# Substitutions in a minibinder against a peptidyl-prolyl cis-trans isomerase

The target is a peptidyl-prolyl cis-trans isomerase, a type of enzyme that speeds rotation about the peptide bond preceding proline.

Target sequence: MDAHPALLNPTAADATAPEDFTVEFDTTVGPMLIDVNRAWSPHGADRFYNLVNIGFFTDIIFYRVIEGFMAQCGLHGDPTITKAWRDAFIPDDPVVEQNIAGRLSFATSGPGRRTTQIFINTADNRRLDTMGFSPFGVVRDIEVAKALHAGYGESTPSGKGPRQGNIHREGNAMLRRDFPELDSIKTARIV

The binder is a helical miniprotein of 84 residues, starting as: MSKFEEILKEVVELNMSQGIEPEKSLAKELKVAFEERLGDKVNEKIFLKYAKKMIKLSRKGKYKEFDKTLKIAAKALEKDHAKQ

In silico complex, binder last:
């Protein structure tokens, strides 16, 4: 199957999502169903919808999984694709829902800096609600998210997990070599 | 963008998503990144001073000032390194 051209050209991935839709992540720990509510986070939902439709969530590793906190993914396994999306920012969404267990939000380094990285809250993380993390969806069965391998923990040097900068440069080649127990999204689709 | 700008920008932006003792983690990350990617050590006092300012600017969404600070920091590191 040929790669979708928007994987290297983010401005082409500009569809508006339906008001409600469901995504299935086919993961190494089983299927994960995510219900997305566009009204919660319109810009986030549109970005997530586009990423799923263009096949971005193919062989995507959960590189930062912290037990009792959250599971994070969304850096592509191909560094060329990660580079293409590095500055593909979306506007902020107001935080209108709480970061409680099961809810997904985009990660960000500051206002207006959300791109492709997402996290699944695996606990009540309401402190995030005042930090610009706007939930856009919810995992139907939180136990699937809690089954993701958390043995490496936080990113190096604060923990033992992968350095995110190395993911940007080397992608899945490094992650598979040095962190072989990490779980992944094999494919994703709108169901 | 110079090699110094590239390394400094990347490490500062990624460090901000981690949230654990940012000053201490940032110092280790920048030191390792410069040693691995530049092949040499750089003055830690210089990059820590500017990286802390860049983190504050990014948290406030002041990205024009962030970019200006990045360029100033990269030039200072480059000048200091050239003396070696």
């Amino acid at each position: 199957m040929d790669a979708h051209p928007a994987l290297l050209n983010p401005t082409a991935a500009d569809a508006t999502a339906p008001e409600d839709f469901t995504v299935e992540f086919d993961t190494t720990v089983g299927p994960m169903l995510i219900d997305v509510n566009r009204a919660w986070s319109p810009h986030g939902a549109d970005r997530f919808y586009n990423l799923v439709n263009i096949g971005f969530f193919t062989d995507i590793i959960f590189y930062r999984v912290i037990e009792g906190f959250m599971a994070q993914c969304g850096l592509h396994g191909d560094p060329t694709i990660t580079k293409a999306w590095r500055d593909a920012f979306i506007p902020d969404d107001p935080v209108v829902e709480q970061n409680i267990a099961g809810r997904l939000s985009f990660a960000t380094s500051g206002p207006g800096r959300r791109t492709t990285q997402i996290f699944i809250n695996t606990a009540d993380n309401r402190r995030l609600d005042t930090m610009g993390f706007s939930p856009f969806g919810v995992v139907r069965d939180i136990e699937v998210a809690k089954a993701l391998h958390a043995g490496y923990g936080e990113s190096t040097p604060s923990g033992k997990g992968p350095r995110q900068g190395n993911i940007h440069r080397e992608g899945n080649a490094m992650l598979r070599r040095d962190f072989p127990e990490l779980d992944s999204i094999k494919t994703a689709r709108i169901v | 963008m110079s090699k110094f700008e590239e390394i400094l920008k990347e490490v500062v932006e990624l460090n901000m998503s981690q949230g654990i003792e940012p000053e201490k983690s940032l110092a280790k990350e920048l030191k390792v990144a410069f040693e691995e990617r530049l092949g040499d050590k750089v003055n830690e006092k210089i990059f820590l001073k500017y990286a802390k300012k860049m983190i504050k600017l990014s948290r406030k969404g002041k990205y024009k000032e962030f970019d200006k600070t990045l360029k100033i920091a990269a030039k200072a590191l480059e000048k200091d390194h050239a003396k070696q």

The site on the target includes a sheet surface bearing Arg64, Phe69, Gln72 and Phe119. Loops add Ala107 to Pro111, Arg113, Phe133, Glu154 to Ser158 and Arg163, while helices contribute Arg86, Leu128, Gln164, Gly165, His168 and Arg169.

All structures here are predicted, and every outcome comes from scoring their interfaces rather than from measurement. Each design is built on and compared with the best so far, called the parent sequence. The starting binder has no reliably modelled position on the target.

## 1. Lys64Asp

Lys64Asp, in binder helix 4, leaves predicted binding about the same. The aspartate finds no consistent partner on the target, which may be why reversing the charge matters so little. The starting binder remains the parent sequence.

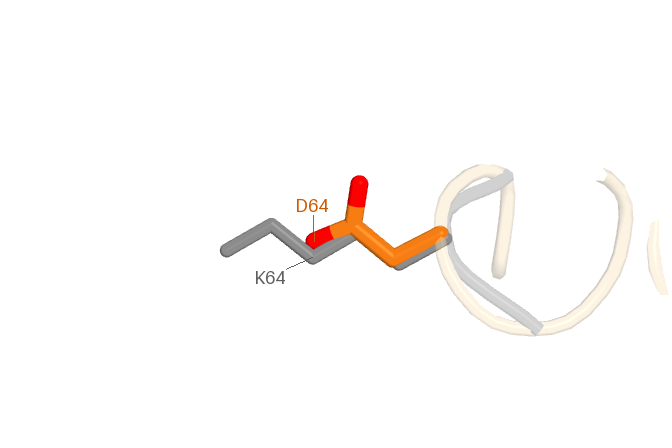
Lys64Asp, with the old side chain gray and the new one orange; target residues, blue in the close-ups, are too distant to appear here. The close-ups each come from a single predicted structure, whose polar contacts are dashed; the discussion ignores those that don't recur across predictions.

## 2. Tyr63Ile

Tyr63Ile, next door in helix 4, is predicted to impair binding and is dropped. An aromatic ring gives way to a shorter, branched aliphatic side chain. Neither version docks convincingly, so contacts cannot explain the difference.

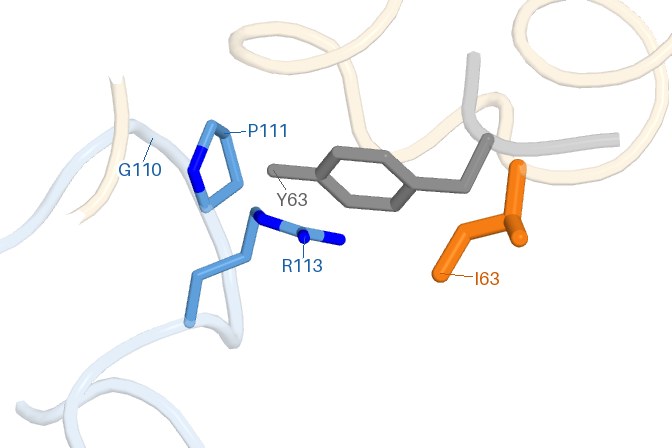
Tyr63Ile, shown with target Gly110, Pro111 and Arg113.

## 3. Ile20Gly + Ala33Leu

Ile20Gly + Ala33Leu is far superior by the score and becomes the parent sequence. The binder now takes up a defined position. Its Gly20, in the loop after helix 1, only grazes target Arg127, Met131 and Phe133, while Leu33 in helix 2 rests against target Arg163.

Glycine may relieve crowding or let the loop turn more easily, and leucine can reach further than alanine toward the aliphatic stem of an arginine. Because they arrive together, neither can be given the credit alone.

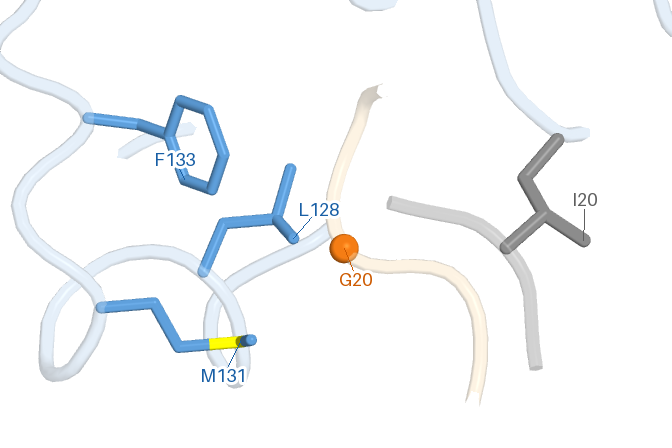
Ile20Gly near target Leu128, Met131 and Phe133, with the previous binder superimposed on the new pose.

## 4. Tyr63Gln

The predicted effect of Tyr63Gln is strongly negative. In the parent sequence, binder Tyr63 lies against target Pro111 and Arg113 and hydrogen-bonds to the Pro111 backbone. With glutamine, the binder can no longer be placed reliably. Glutamine can form hydrogen bonds too, so the missing feature is probably the broad, rigid ring. Tyrosine stays.

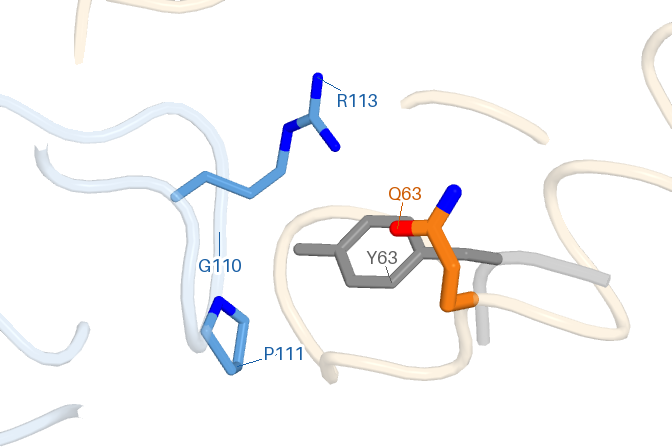
Tyr63Gln beside target Gly110, Pro111 and Arg113.

## 5. Glu10Asp

Glu10Asp, in helix 1, is essentially neutral by the score. Binder Glu10 only brushes target Arg169, whereas the shorter aspartate forms a salt bridge with it. Competition from water often makes such ion pairs worth little, which may apply here. The substitution is not carried forward.

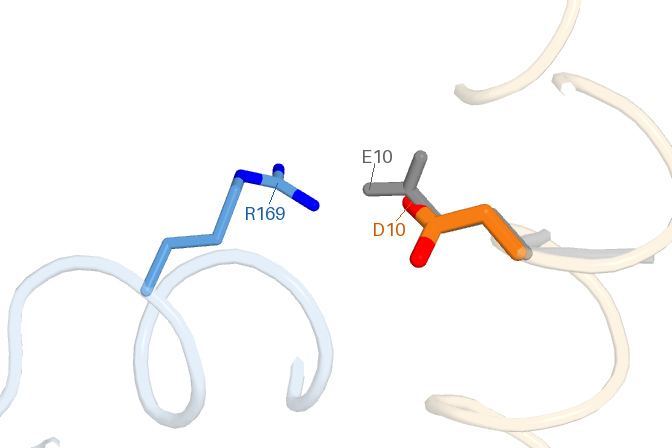
Glu10Asp with target Arg169.

## 6. Gly20Glu

Gly20Glu is predicted to impair binding severely. Glycine's glancing contacts with target Arg127, Met131 and Phe133 give way to a complex with no dependable arrangement. Although the nearby arginine could in principle pair with a carboxylate, there may be too little room, or the loop may need a backbone conformation that favors glycine. The parent sequence keeps Gly20.

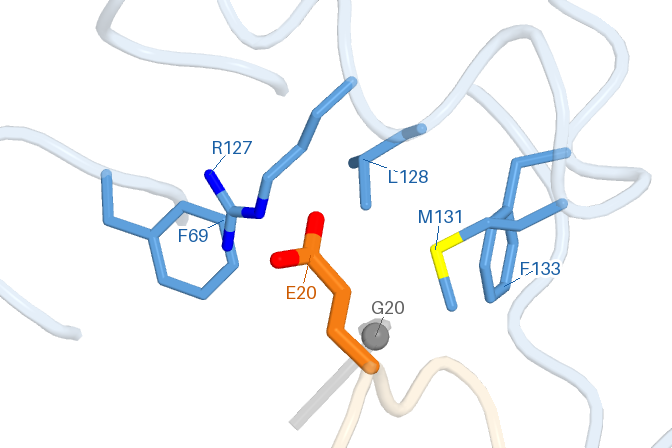
Gly20Glu, overlaid on the earlier pose, among target Phe69, Arg127, Leu128, Met131 and Phe133.

## 7. Gly20Asp + Tyr63Trp

Gly20Asp + Tyr63Trp is inferior by the score, and neither substitution is kept. Binder Asp20 retains only a faint contact with target Arg127. Trp63 preserves the hydrogen bond to the target's Pro111 backbone and the packing with Arg113, but leans on Gly110 in place of Pro111.

The whole binder shifts. Its Met16 now meets target Ser109, but Leu14 leaves target Arg86, and Asn15 and Ser17 lose their hydrogen bonds to target Gly165 and Gln72, respectively. These losses plausibly explain the result, though either substitution could cause them.

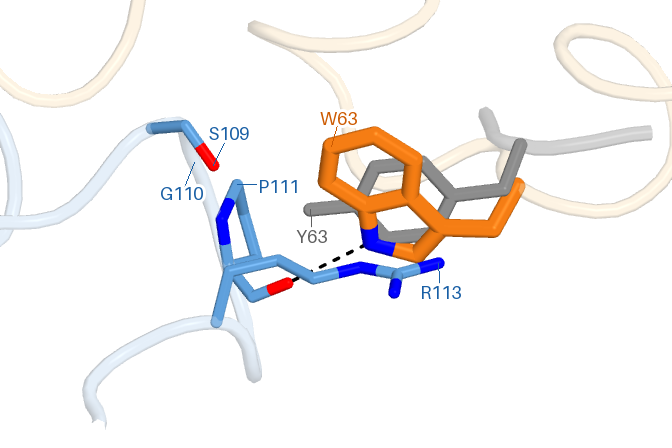
Tyr63Trp with target Ser109, Gly110, Pro111 and Arg113.

## 8. Glu36Val

Glu36Val, in helix 2, has a large negative predicted effect. Binder Glu36 forms a salt bridge with target Arg163, the same arginine that binder Leu33 touches. Valine cannot supply the charge, and the docking becomes uncertain. This ion pair appears important, although valine's lower helix propensity may add to the cost. Glu36 is retained.

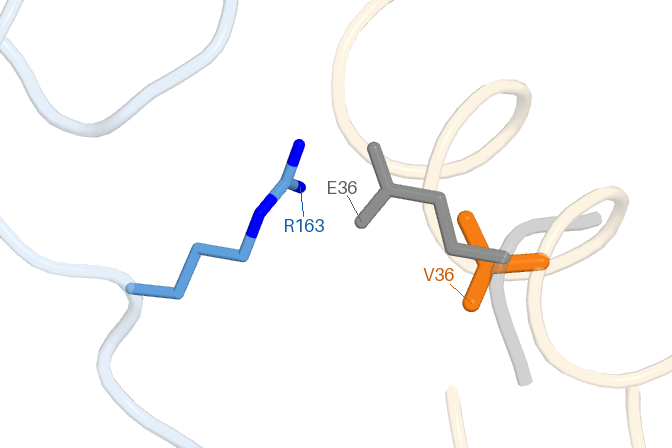
Glu36Val with target Arg163.

## 9. Ser58Gly

Ser58Gly, in helix 3, is predicted to impair binding and is set aside. The serine hydrogen-bonds to the backbone of target Ser109, while glycine merely skims Ser109 to Pro111. Binder Ser17 also loses its backbone hydrogen bond to target Gln72, and binder Gln18 comes away from target Arg64. The small hydroxyl may therefore help hold a wider part of the interface in register.

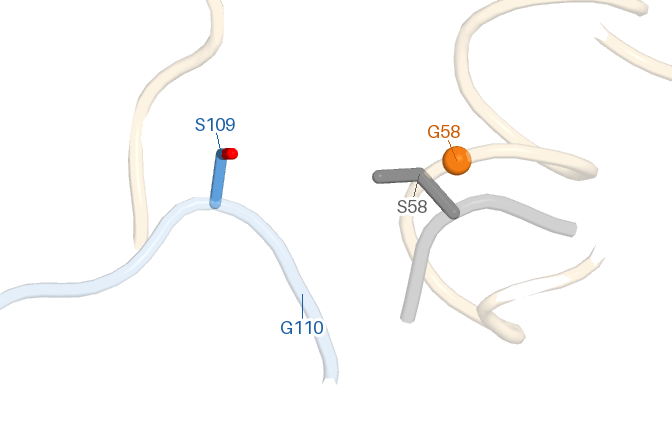
Ser58Gly next to target Ser109 and Gly110.

## 10. Asn15Ala + Gln18His

Asn15Ala + Gln18His, both in the loop after helix 1, gives a design that is far inferior by the score. In the parent sequence, Asn15 hydrogen-bonds to the backbone of target Gly165, and Gln18 lies along target Arg64. The variant has no trustworthy placement. Alanine removes an amide and histidine puts a ring where a flexible chain fitted, so either or both could be responsible. Neither is kept.

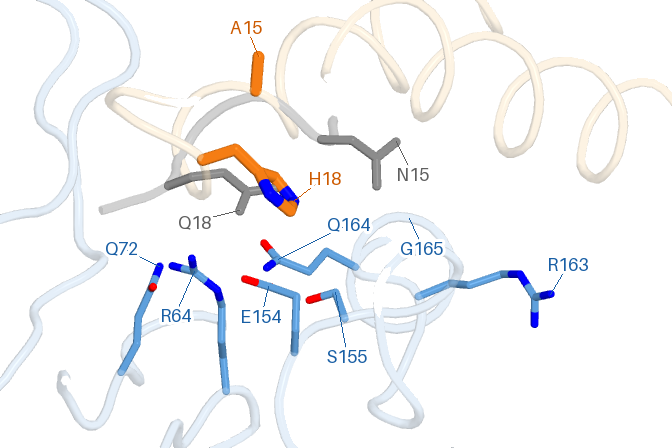
Asn15Ala + Gln18His amid target residues including Arg64, Gln72, Glu154, Gln164 and Gly165.

## 11. Gly19Val

Gly19Val, in the same loop, is predicted to improve binding greatly. Glycine makes only light contact with a largely hydrophobic pocket on the target. Valine settles against Ala107, Phe119, Leu128 and Phe133 there, and its backbone hydrogen-bonds to target Arg64. Further away, binder Glu29 gains a hydrogen bond to target Ser155.

The likeliest explanation is that a compact nonpolar side chain fills space that glycine leaves empty, perhaps stiffening the loop as well. This design becomes the parent sequence.

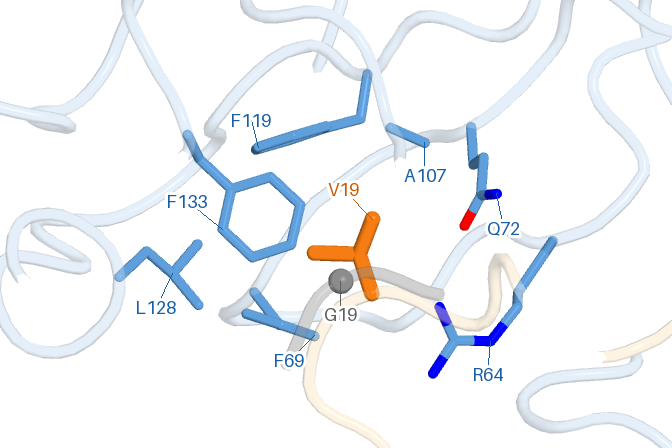
Gly19Val with target Arg64, Phe69, Gln72, Ala107, Phe119, Leu128 and Phe133.

## 12. Leu14Arg + Val19Tyr

For Leu14Arg + Val19Tyr, the predicted effect is strongly negative. In helix 1, Arg14 keeps leucine's packing with target Arg86 and His168, but not its backbone hydrogen bond to His168. It adds a salt bridge to target Asp87 and a hydrogen bond to the Arg86 backbone, while bringing its positive charge close to that of Arg86. Tyr19 contacts target Phe69, Leu128, Met131 and Phe133, giving up valine's interactions with Ala107, Phe119 and Arg64.

The binder moves, pairing its Glu13 with target Arg113 but breaking the hydrogen bonds from its Ser17 to target Gln72 and Gln164 and from its Glu29 to target Ser155. Tyrosine may be too large for the pocket, though its effect cannot be separated from arginine's. Both are discarded.

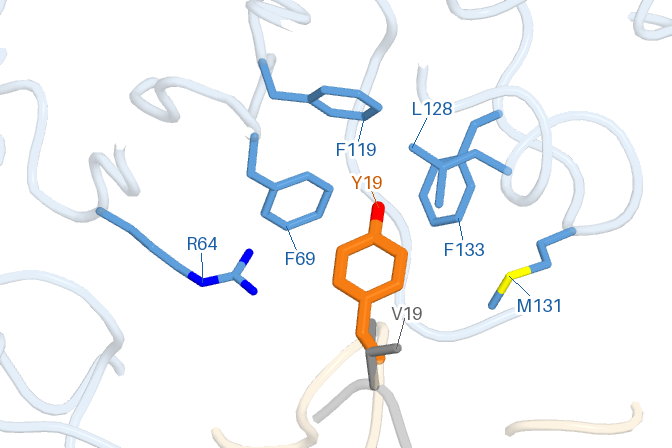
Val19Tyr near target Arg64, Phe69, Phe119, Leu128, Met131 and Phe133, with the previous binder superimposed on the new pose.

## 13. Glu29Gln

Glu29Gln, in helix 2, is superior by the score and enters the parent sequence. Both side chains sit against target Pro157 and Arg163. The hydrogen bond to target Ser155 disappears, as does the one from binder Leu14's backbone to target His168, so the contacts do not explain the gain. Possibly a neutral amide is easier to shield from water than a carboxylate.

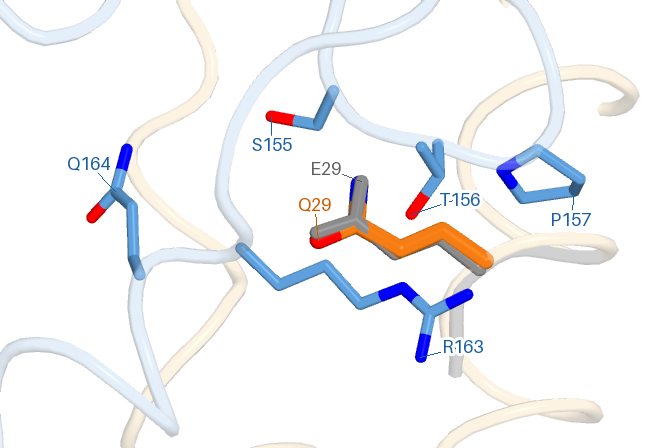
Glu29Gln beside target Ser155, Thr156, Pro157, Arg163 and Gln164.

## 14. Leu14Phe

Leu14Phe is predicted to impair binding. Like leucine, phenylalanine nestles against target Arg86, Gly165 and His168, and it restores the backbone hydrogen bond to His168. However, binder Ser17 loses its packing with target Thr108 and its hydrogen bond to the Ser109 backbone. The bulkier ring may fit locally at the expense of the adjoining loop. Leu14 stays.

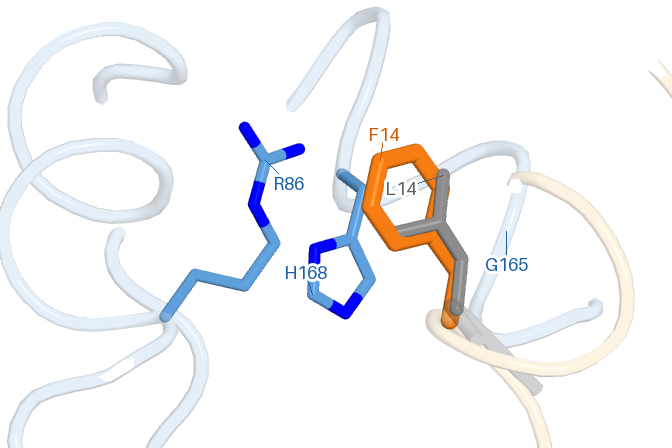
Leu14Phe with target Arg86, Gly165 and His168.

## 15. Glu21Tyr

Glu21Tyr, in the loop before helix 2, is inferior by the score. Binder Glu21 sits against target Glu154 despite their like charges. Tyrosine keeps that contact without the repulsion, packs against and hydrogen-bonds to target Ser158, and bonds to the Ser155 backbone. Binder Met16 also reaches target Ser109, and binder Gln29 bonds to the backbone of target Thr156.

In exchange, binder Leu14 parts from target Gly165, and binder Gln18 loses its packing with target Arg64 and its hydrogen bond to Glu154. These losses seem to outweigh the gains, and the parent sequence is unchanged.

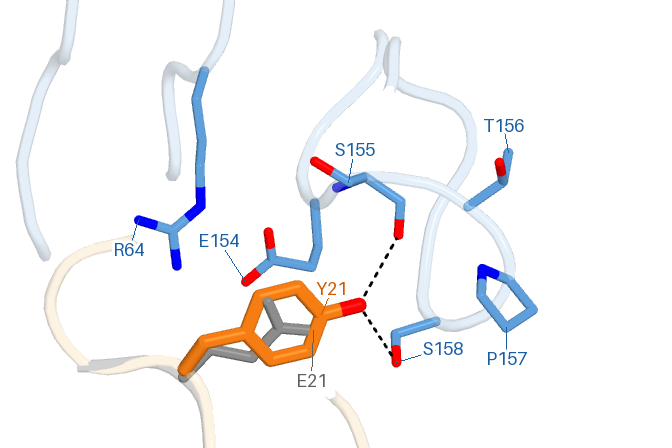
Glu21Tyr with target Arg64 and the loop from Glu154 to Ser158.

## The best design and what the target favors

Design 13 is the best overall, carrying Gly19Val + Ile20Gly + Glu29Gln + Ala33Leu. It is far superior to the start by the score, and its interface is confidently predicted.

Final sequence: MSKFEEILKEVVELNMSQVGEPEKSLAKQLKVLFEERLGDKVNEKIFLKYAKKMIKLSRKGKYKEFDKTLKIAAKALEKDHAKQ

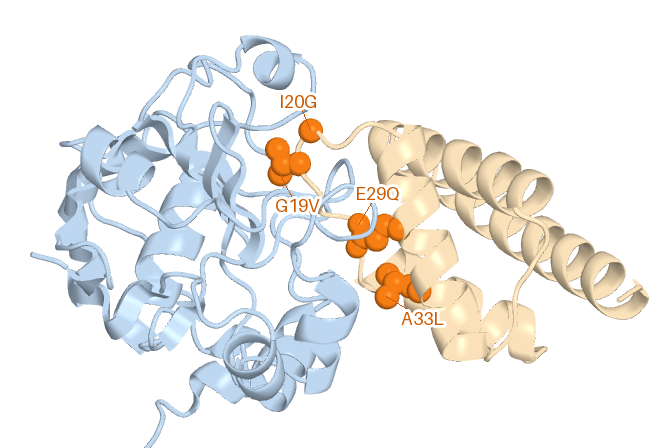
The whole final complex, with the target pale blue, the binder pale orange and side chains that differ from the start as orange spheres.

The predictions favor a binder loop that places a compact hydrophobic residue, Val19, against target Ala107, Phe119, Leu128 and Phe133, with glycine next to it at position 20. Binder Asn15, Ser17 and Gln18 support this with hydrogen bonds, and leucine is preferred to phenylalanine at position 14.

Around target Arg163, the favored arrangement combines an acidic Glu36 with nonpolar Val32 and Leu33 and a neutral Gln29. Along the target loop from Ser109 to Arg113, it uses the hydroxyl of binder Ser58 and the aromatic ring of Tyr63.

The predictions argue against acidic side chains at binder position 20, against removing the charge at 36, the hydroxyl at 58 or the ring at 63, and, less certainly, against a large aromatic at 19. They also caution against gaining local contacts at the cost of those that binder Ser17 and Gln18 already make.